Substitutions in a minibinder against a mycobacterial ricin B lectin domain protein

The target was a ricin B lectin domain-containing protein from Mycobacteriaceae.

Target sequence: MSVTVPAGIQEHTRVVRLQGGGLRFLDVVDGRIVTRPFGAVDAQHWRIVDIGGGLCVVEQVSSGRLLDTTGNRAVIRPRRDDDSQRWRLEDLGGGFVTLEQVSSGRFLEAGVDGDFPVVTRPPGDNEQTWRLGDP

Starting binder sequence: MSMKRLIRMAMFLVEDLIYKVGKNNPKAKKLEEIGKDLLDKAEDSPDEEIKEGFEEFMEELEEAFKELGEFSDEFKDEYDFIKEKAKQ

All structures and binding outcomes here were computed, and none was measured.

Round 1 tested D16Q+E78N on the starting binder. D16 in helix 1 and E78 in helix 4 both formed salt bridges with target R131, and E78 also lay against target G94 and F96. Predicted affinity following the pair turned out much lower. Both new amides only grazed the target, and although binder E74 picked up a salt bridge to R131, it apparently could not make up for the lost ones. The starting design remained the parent sequence.

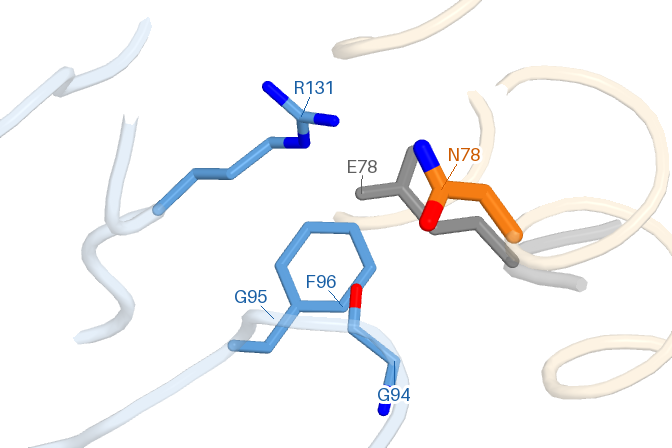
E78N near target G94, G95, F96 and R131, with the old side chain gray, the new one orange and target residues blue. Dashes in these pictures mark polar contacts in a single prediction; only those that persist from model to model count as bonds in the text.

Round 2 tested E15D+E74L. E15 in helix 1 touched target G22 and L23 and hydrogen-bonded to the G22 backbone, while E74 in helix 4 sat near the like charge of target D134. The pair made predicted binding stronger. D15 bonded to the backbones of both G22 and L23, L74 made no lasting contact, and binder R8 gained backbone bonds to target D125 and N126. A better fit of the shorter acid, relief of charge repulsion, or both could have been responsible. This became the parent sequence.

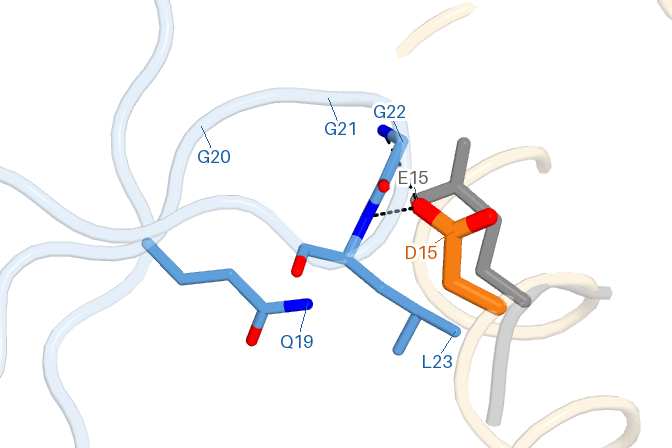
E15D beside target Q19 through L23.

Round 3 tested L13A+F81L. L13 in helix 1 only brushed target R131, whereas F81 in helix 4 rested on target L92, G93 and G94. Once the pair was introduced, the modelled interaction weakened. A13 had no stable contact, L81 touched target G93 and F96, and binder M9 lost target L92. Thinner hydrophobic packing may have contributed, as may the loss of bulk at position 13. Neither substitution was kept.

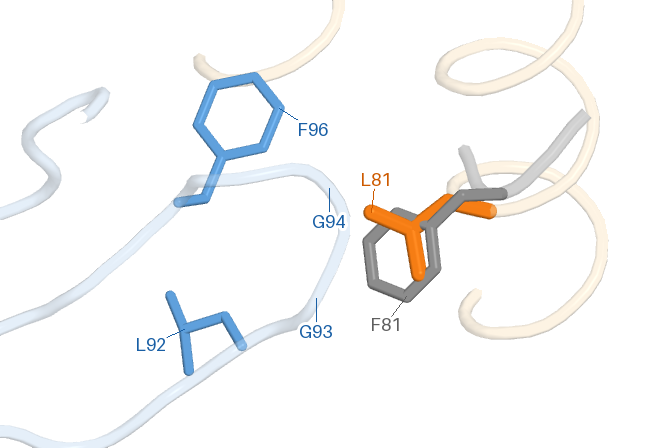
F81L beside target L92, G93, G94 and F96.

Round 4 tested R5N+D15S, both in helix 1. R5 hydrogen-bonded to the backbone of target G124, and D15 to that of target G22 and L23. This variant was predicted to bind much more loosely than the parent sequence. N5 made no lasting contact, and S15 merely touched L23. Both shorter side chains had given up backbone bonds, a likely cause, though their shares could not be separated. The pair was dropped.

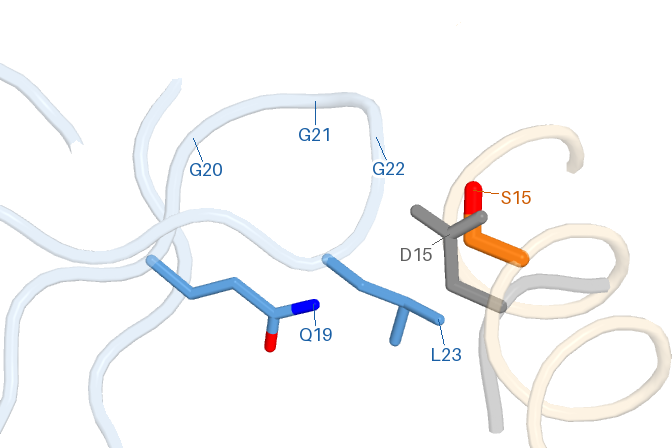
D15S beside target Q19 through L23.

Round 5 tested F81H alone, replacing the ring that covered target L92, G93 and G94. The substitution was a setback for predicted binding. H81 stayed against G93 and G94 and hydrogen-bonded to the L92 backbone, but binder R8 and I18 lost contacts elsewhere. The new bond perhaps did not repay the cost of putting a more polar ring on this patch. F81 was retained.

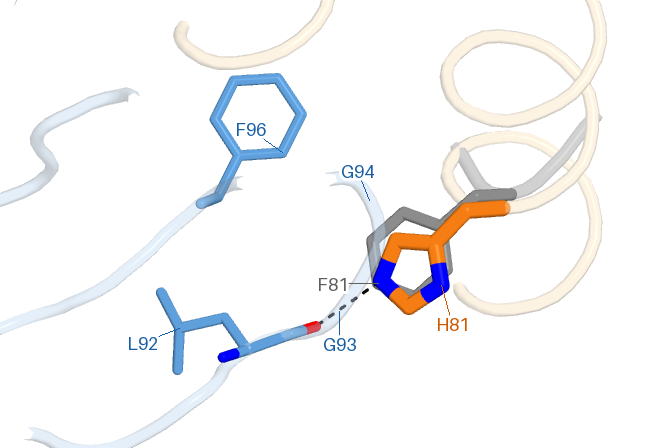
F81H beside target L92, G93, G94 and F96.

Round 6 tested F12L+D15E. F12 in helix 1 lay across target Q19, G20, F96 and R131, and D15 held the target's G22–L23 backbone. Computed affinity following the pair turned out far lower, and the binder could not be placed reliably, so no new contacts could be read. Since the starting design had docked with E15, suspicion fell on the loss of the broad aromatic ring at position 12. The parent sequence stood.

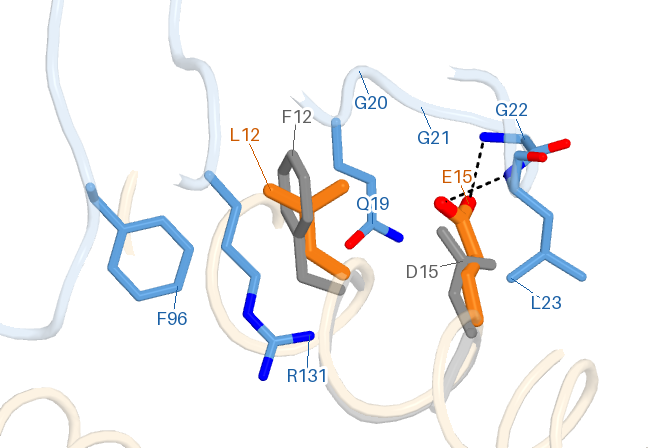
F12L+D15E with target Q19 through L23, F96 and R131.

Round 7 tested L13P, at a residue that only skimmed target R131. The substitution made predicted binding weaker. P13 skimmed R131 too, while binder R8 lost its bond to target N126 and binder I18 left target L23. Proline lacks a backbone amide hydrogen and may have disturbed helix 1, which carried much of the interface. It was not kept.

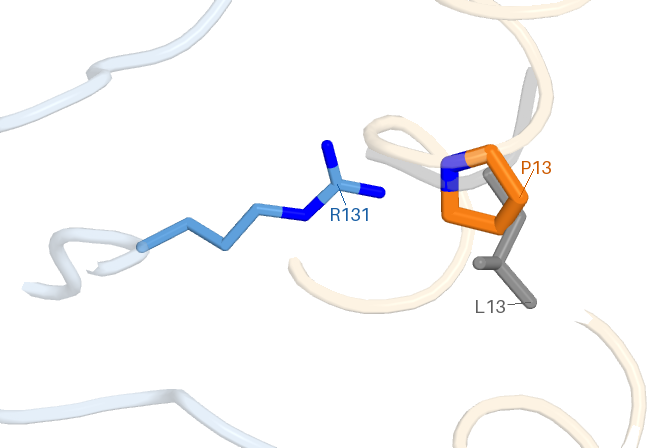
L13P near target R131.

Round 8 tested L13E+E78Q. L13 lay at the fringe of target R131, and E78 formed a salt bridge with it. Once the pair was introduced, the modelled interaction persisted about unaltered. E13 made no stable contact, but Q78 hydrogen-bonded to R131 and the target G94 backbone and touched G94 and F96. Neutral hydrogen bonds therefore seemed able to stand in for the charge at position 78. The parent sequence was unchanged.

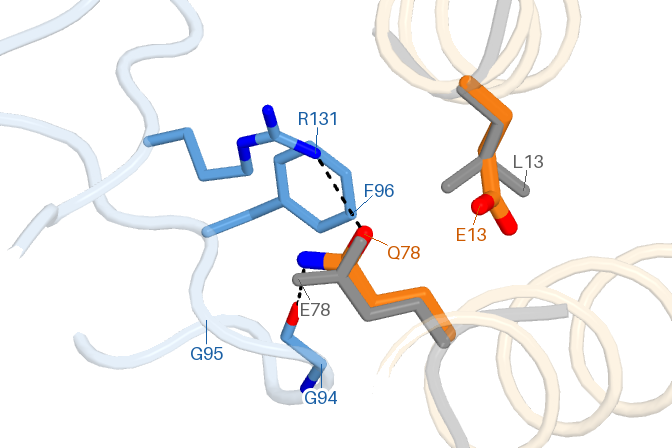
E78Q and L13E with target G94, G95, F96 and R131.

Round 9 tested K4W+D15E. K4 in helix 1 touched target D125 and hydrogen-bonded to N126, while D15 bonded to the target's G22–L23 backbone. The variant was predicted to bind about as tightly as the parent sequence. W4 lay against D125 and N126, and E15 kept the G22 bond, although binder R5 and R8 lost backbone bonds. Either acid thus appeared workable at position 15, which pointed further toward F12L as the trouble in round 6. The pair was not adopted.

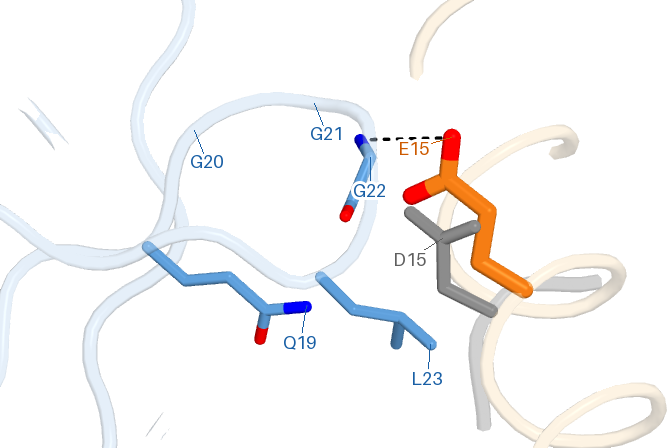
D15E beside target Q19 through L23.

Round 10 tested F81L alone, again removing the ring from target L92, G93 and G94. This was a roughly neutral change for predicted binding. L81 touched only G93 and binder M9 lost L92, but binder K85 gained a bond to the L92 backbone, possibly in compensation. The decline in round 3 therefore probably involved L13A, alone or in combination. F81 stayed.

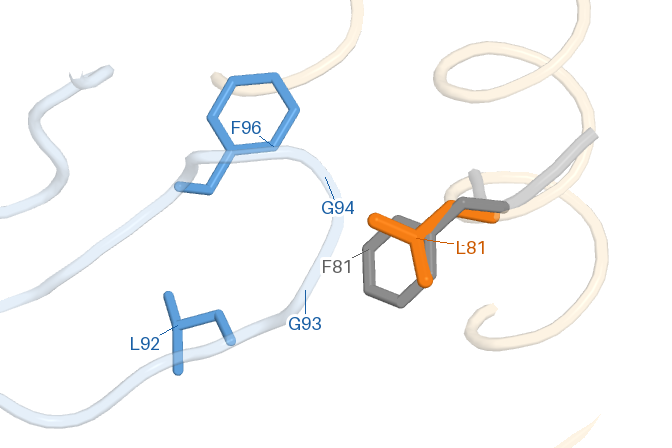
F81L with target L92, G93, G94 and F96.

Round 11 tested E78S, at the glutamate paired with target R131. Predicted affinity following this substitution turned out higher. S78 hydrogen-bonded to R131 and the target G94 backbone and touched F96. Binder L74 now met R131, and binder F81 and I82 reached F96, though R8, M9 and I18 each gave up a contact. The small hydroxyl side chain plausibly let helix 4 settle closer while still satisfying polar partners. E78S joined the parent sequence.

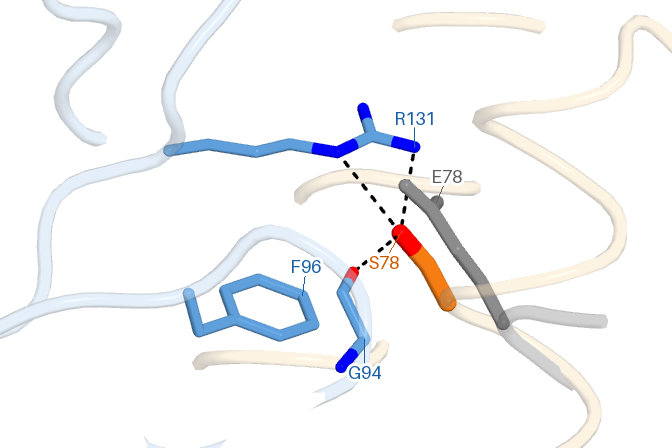
E78S among target G94, F96 and R131.

Round 12 tested L13Q+D15M. L13 had only marginal contact with target R131, and D15 bonded to the target's G22–L23 backbone. The pair made predicted binding much weaker. Q13 gained a hydrogen bond to R131 while binder S78 lost its own, and M15 touched G22 and L23 without bonding to them. Both the missing backbone bonds and competition for R131 were plausible causes. The pair was discarded.

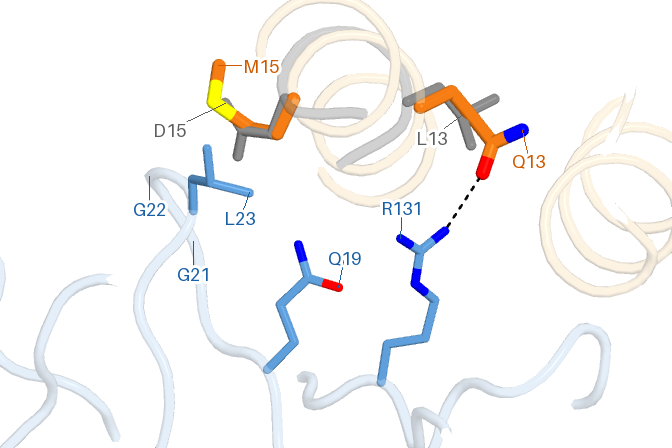
D15M and L13Q with target Q19, G21, G22, L23 and R131.

Round 13 tested K4R+D77Y. K4 rested against target D125, and D77 in helix 4 scarcely reached target G94. Once the pair was introduced, the modelled interaction strengthened. R4 added a bond to the D125 backbone, and Y77 lay over target G94 and G95. Binder M9 regained target L92, and binder Y19 reached target F38. Arginine offers extra hydrogen-bond donors, and a flat ring suits exposed glycine backbone, so either could have helped. Both entered the parent sequence.

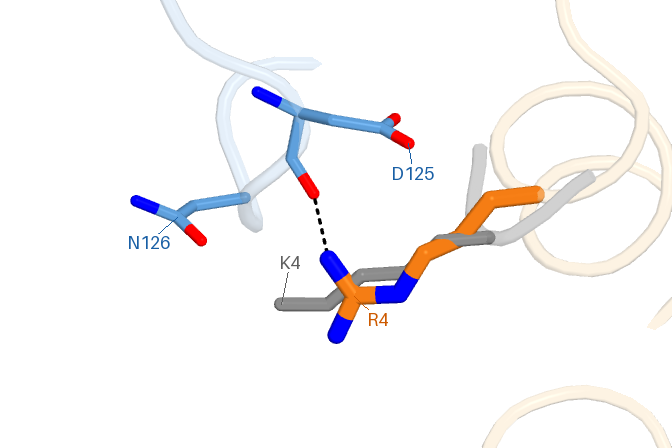
K4R beside target D125 and N126.

Round 14 tested Y19A+F81H. Y19 in helix 1 touched target L23 and F38, and F81 now covered target L92, G93, G94 and F96. The variant was predicted to bind much like the parent sequence. A19 kept only L23, while H81 bonded to the L92 backbone and touched G93 and G94. The F38 contact seemed dispensable, but the contacts did not explain why histidine was tolerated here and not in round 5. Neither substitution was carried forward.

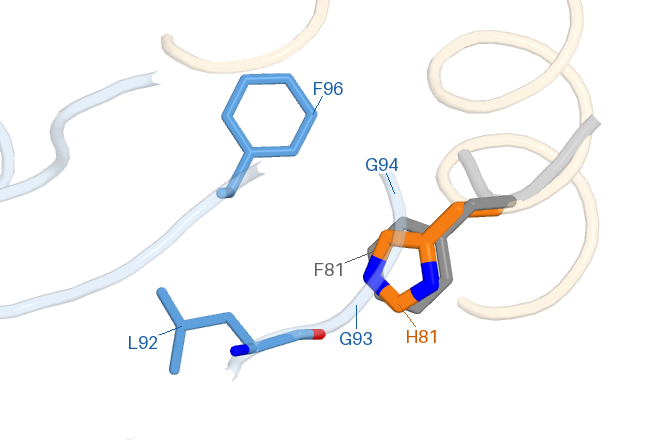
F81H near target L92, G93, G94 and F96.

Round 15 tested E55L+F81H. E55 in helix 3 had no lasting target contact, and F81 lay on target L92, G93, G94 and F96. The pair was a setback for predicted binding. L55 also stayed off the target, and H81 made the same contacts as in round 14. Reduced hydrophobic cover may have mattered, but the differing outcomes suggested that any cost of histidine depended on the surrounding sequence. The parent sequence was kept.

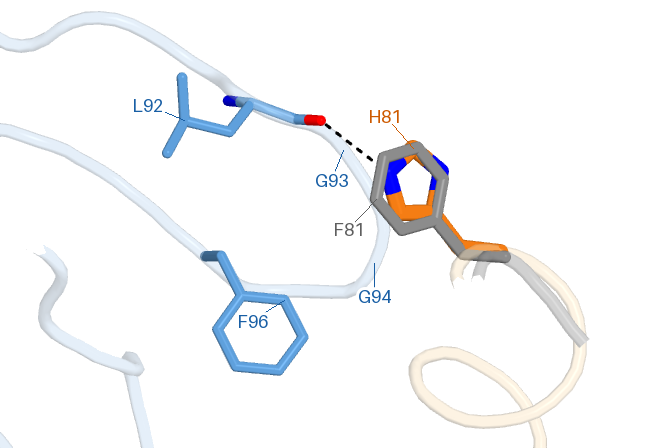
F81H alongside target L92, G93, G94 and F96.

Round 16 tested D15H alone, replacing the aspartate bonded to the backbone of target G22 and L23. Computed affinity following the substitution turned out lower. H15 still touched both residues but bonded to neither. This isolated change supported the inference that the site wanted a carboxylate to accept hydrogen bonds from backbone amides, and that filling the space was not enough. D15 was retained.

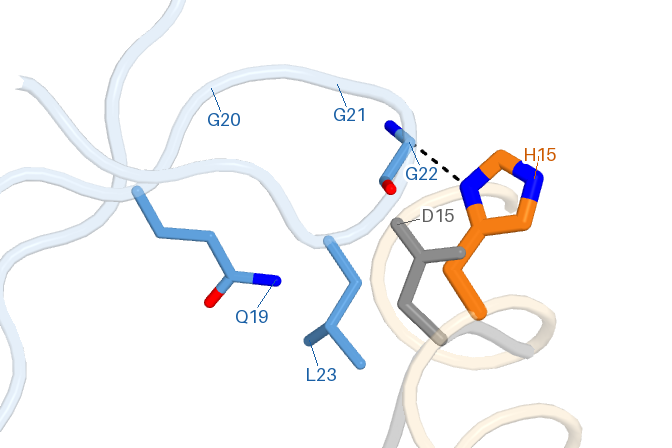
D15H beside target Q19 through L23.

Round 17 tested D73V+Y77R in helix 4. D73 had no stable target contact, and Y77 covered target G94 and G95. The pair made predicted binding essentially no different. V73 stayed clear of the target, and R77 touched G94. A long side chain with a flat end could apparently substitute for the aromatic ring. The parent sequence was left as it was.

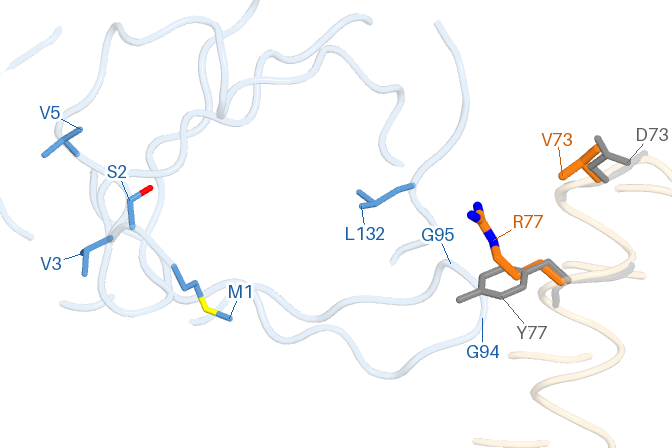
Y77R and D73V with target M1, S2, V3, V5, G94, G95 and L132.

Round 18 tested D15L+Y77F. D15 bonded to the target's G22–L23 backbone, and Y77 lay over target G94 and G95. Once the pair was introduced, the modelled interaction weakened sharply. F77 preserved the tyrosine's contacts, whereas L15 touched G22 and L23 with no hydrogen bonds. Binder S2 also lost target D125, and binder M9 lost target T129. D15L was the likelier cause, in line with the other non-acidic residues tried there. The pair was dropped.

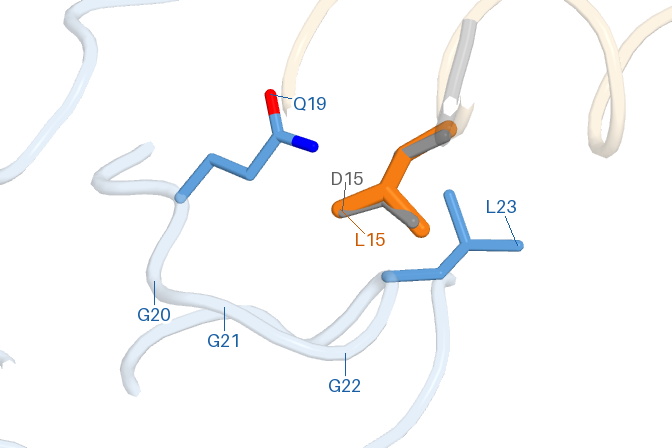
D15L beside target Q19 through L23.

Round 19 tested R4D+I82S. R4 lay against target D125 and bonded to its backbone, and I82 in helix 4 touched target F96. The variant was predicted to bind more loosely than the parent sequence. D4 only grazed target N126, S82 made no lasting contact, and binder Y19 and L74 lost interactions with target F38 and R131, respectively. An acid near the target's acidic D125 and the loss of hydrophobic cover on F96 could each have hurt. Neither was kept.

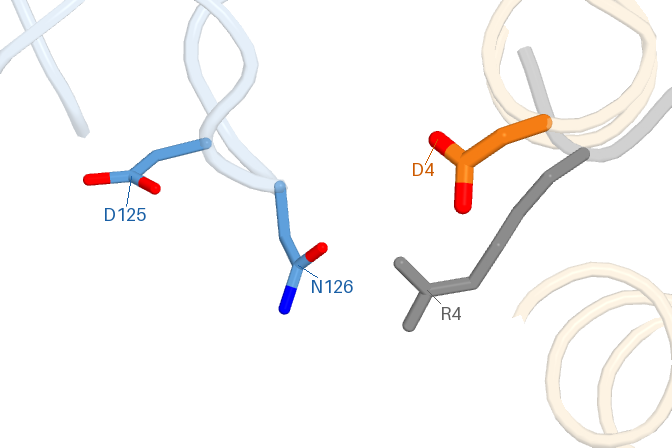
R4D beside target D125 and N126.

The best design was the parent sequence from round 13, carrying K4R+E15D+E74L+D77Y+E78S. It had a confidently modelled interface and was predicted to bind far better than the starting design.

Final binder sequence: MSMRRLIRMAMFLVDDLIYKVGKNNPKAKKLEEIGKDLLDKAEDSPDEEIKEGFEEFMEELEEAFKELGEFSDLFKYSYDFIKEKAKQ

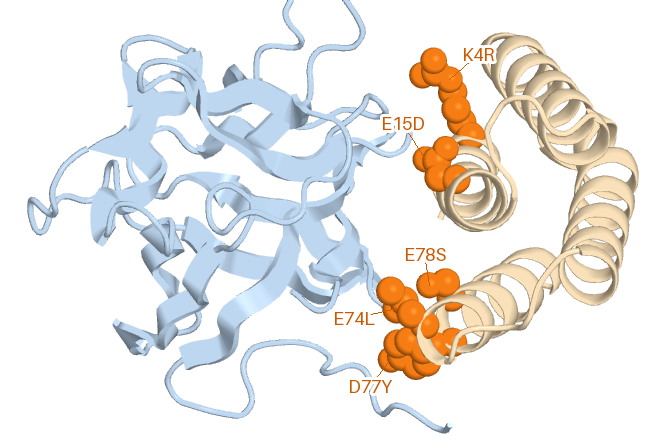
The whole final complex, with the target pale blue, the binder pale orange and side chains that differ from the start shown as orange spheres.

The predictions favored a hydrophobic center around target L92 and F96, covered by binder M9, F12, F81 and I82. The aromatic ring at position 12 looked important, although it was never changed alone. Position 81 tolerated leucine, while histidine usually fared worse. At position 15 the predictions favored an acid bonded to the backbone of the target's G22–L23 loop, and every variant with serine, methionine, histidine or leucine there lost ground.

Around target R131, the favored arrangement was a salt bridge from binder D16 and a small, neutral hydrogen-bonding serine at position 78, the clearest gain from a single substitution. The target's acidic D125–E127 loop was met by binder S2, R4 and R8, though tryptophan was tolerated at position 4. Tyrosine or arginine at position 77 suited target G94, and leucine at position 74 avoided a like charge near target D134, but these were tested only in pairs. The predictions argued against proline within helix 1 and, less conclusively, against alanine at position 13, an acid at position 4, shortening R5, or removing the acids at positions 16 and 78 together.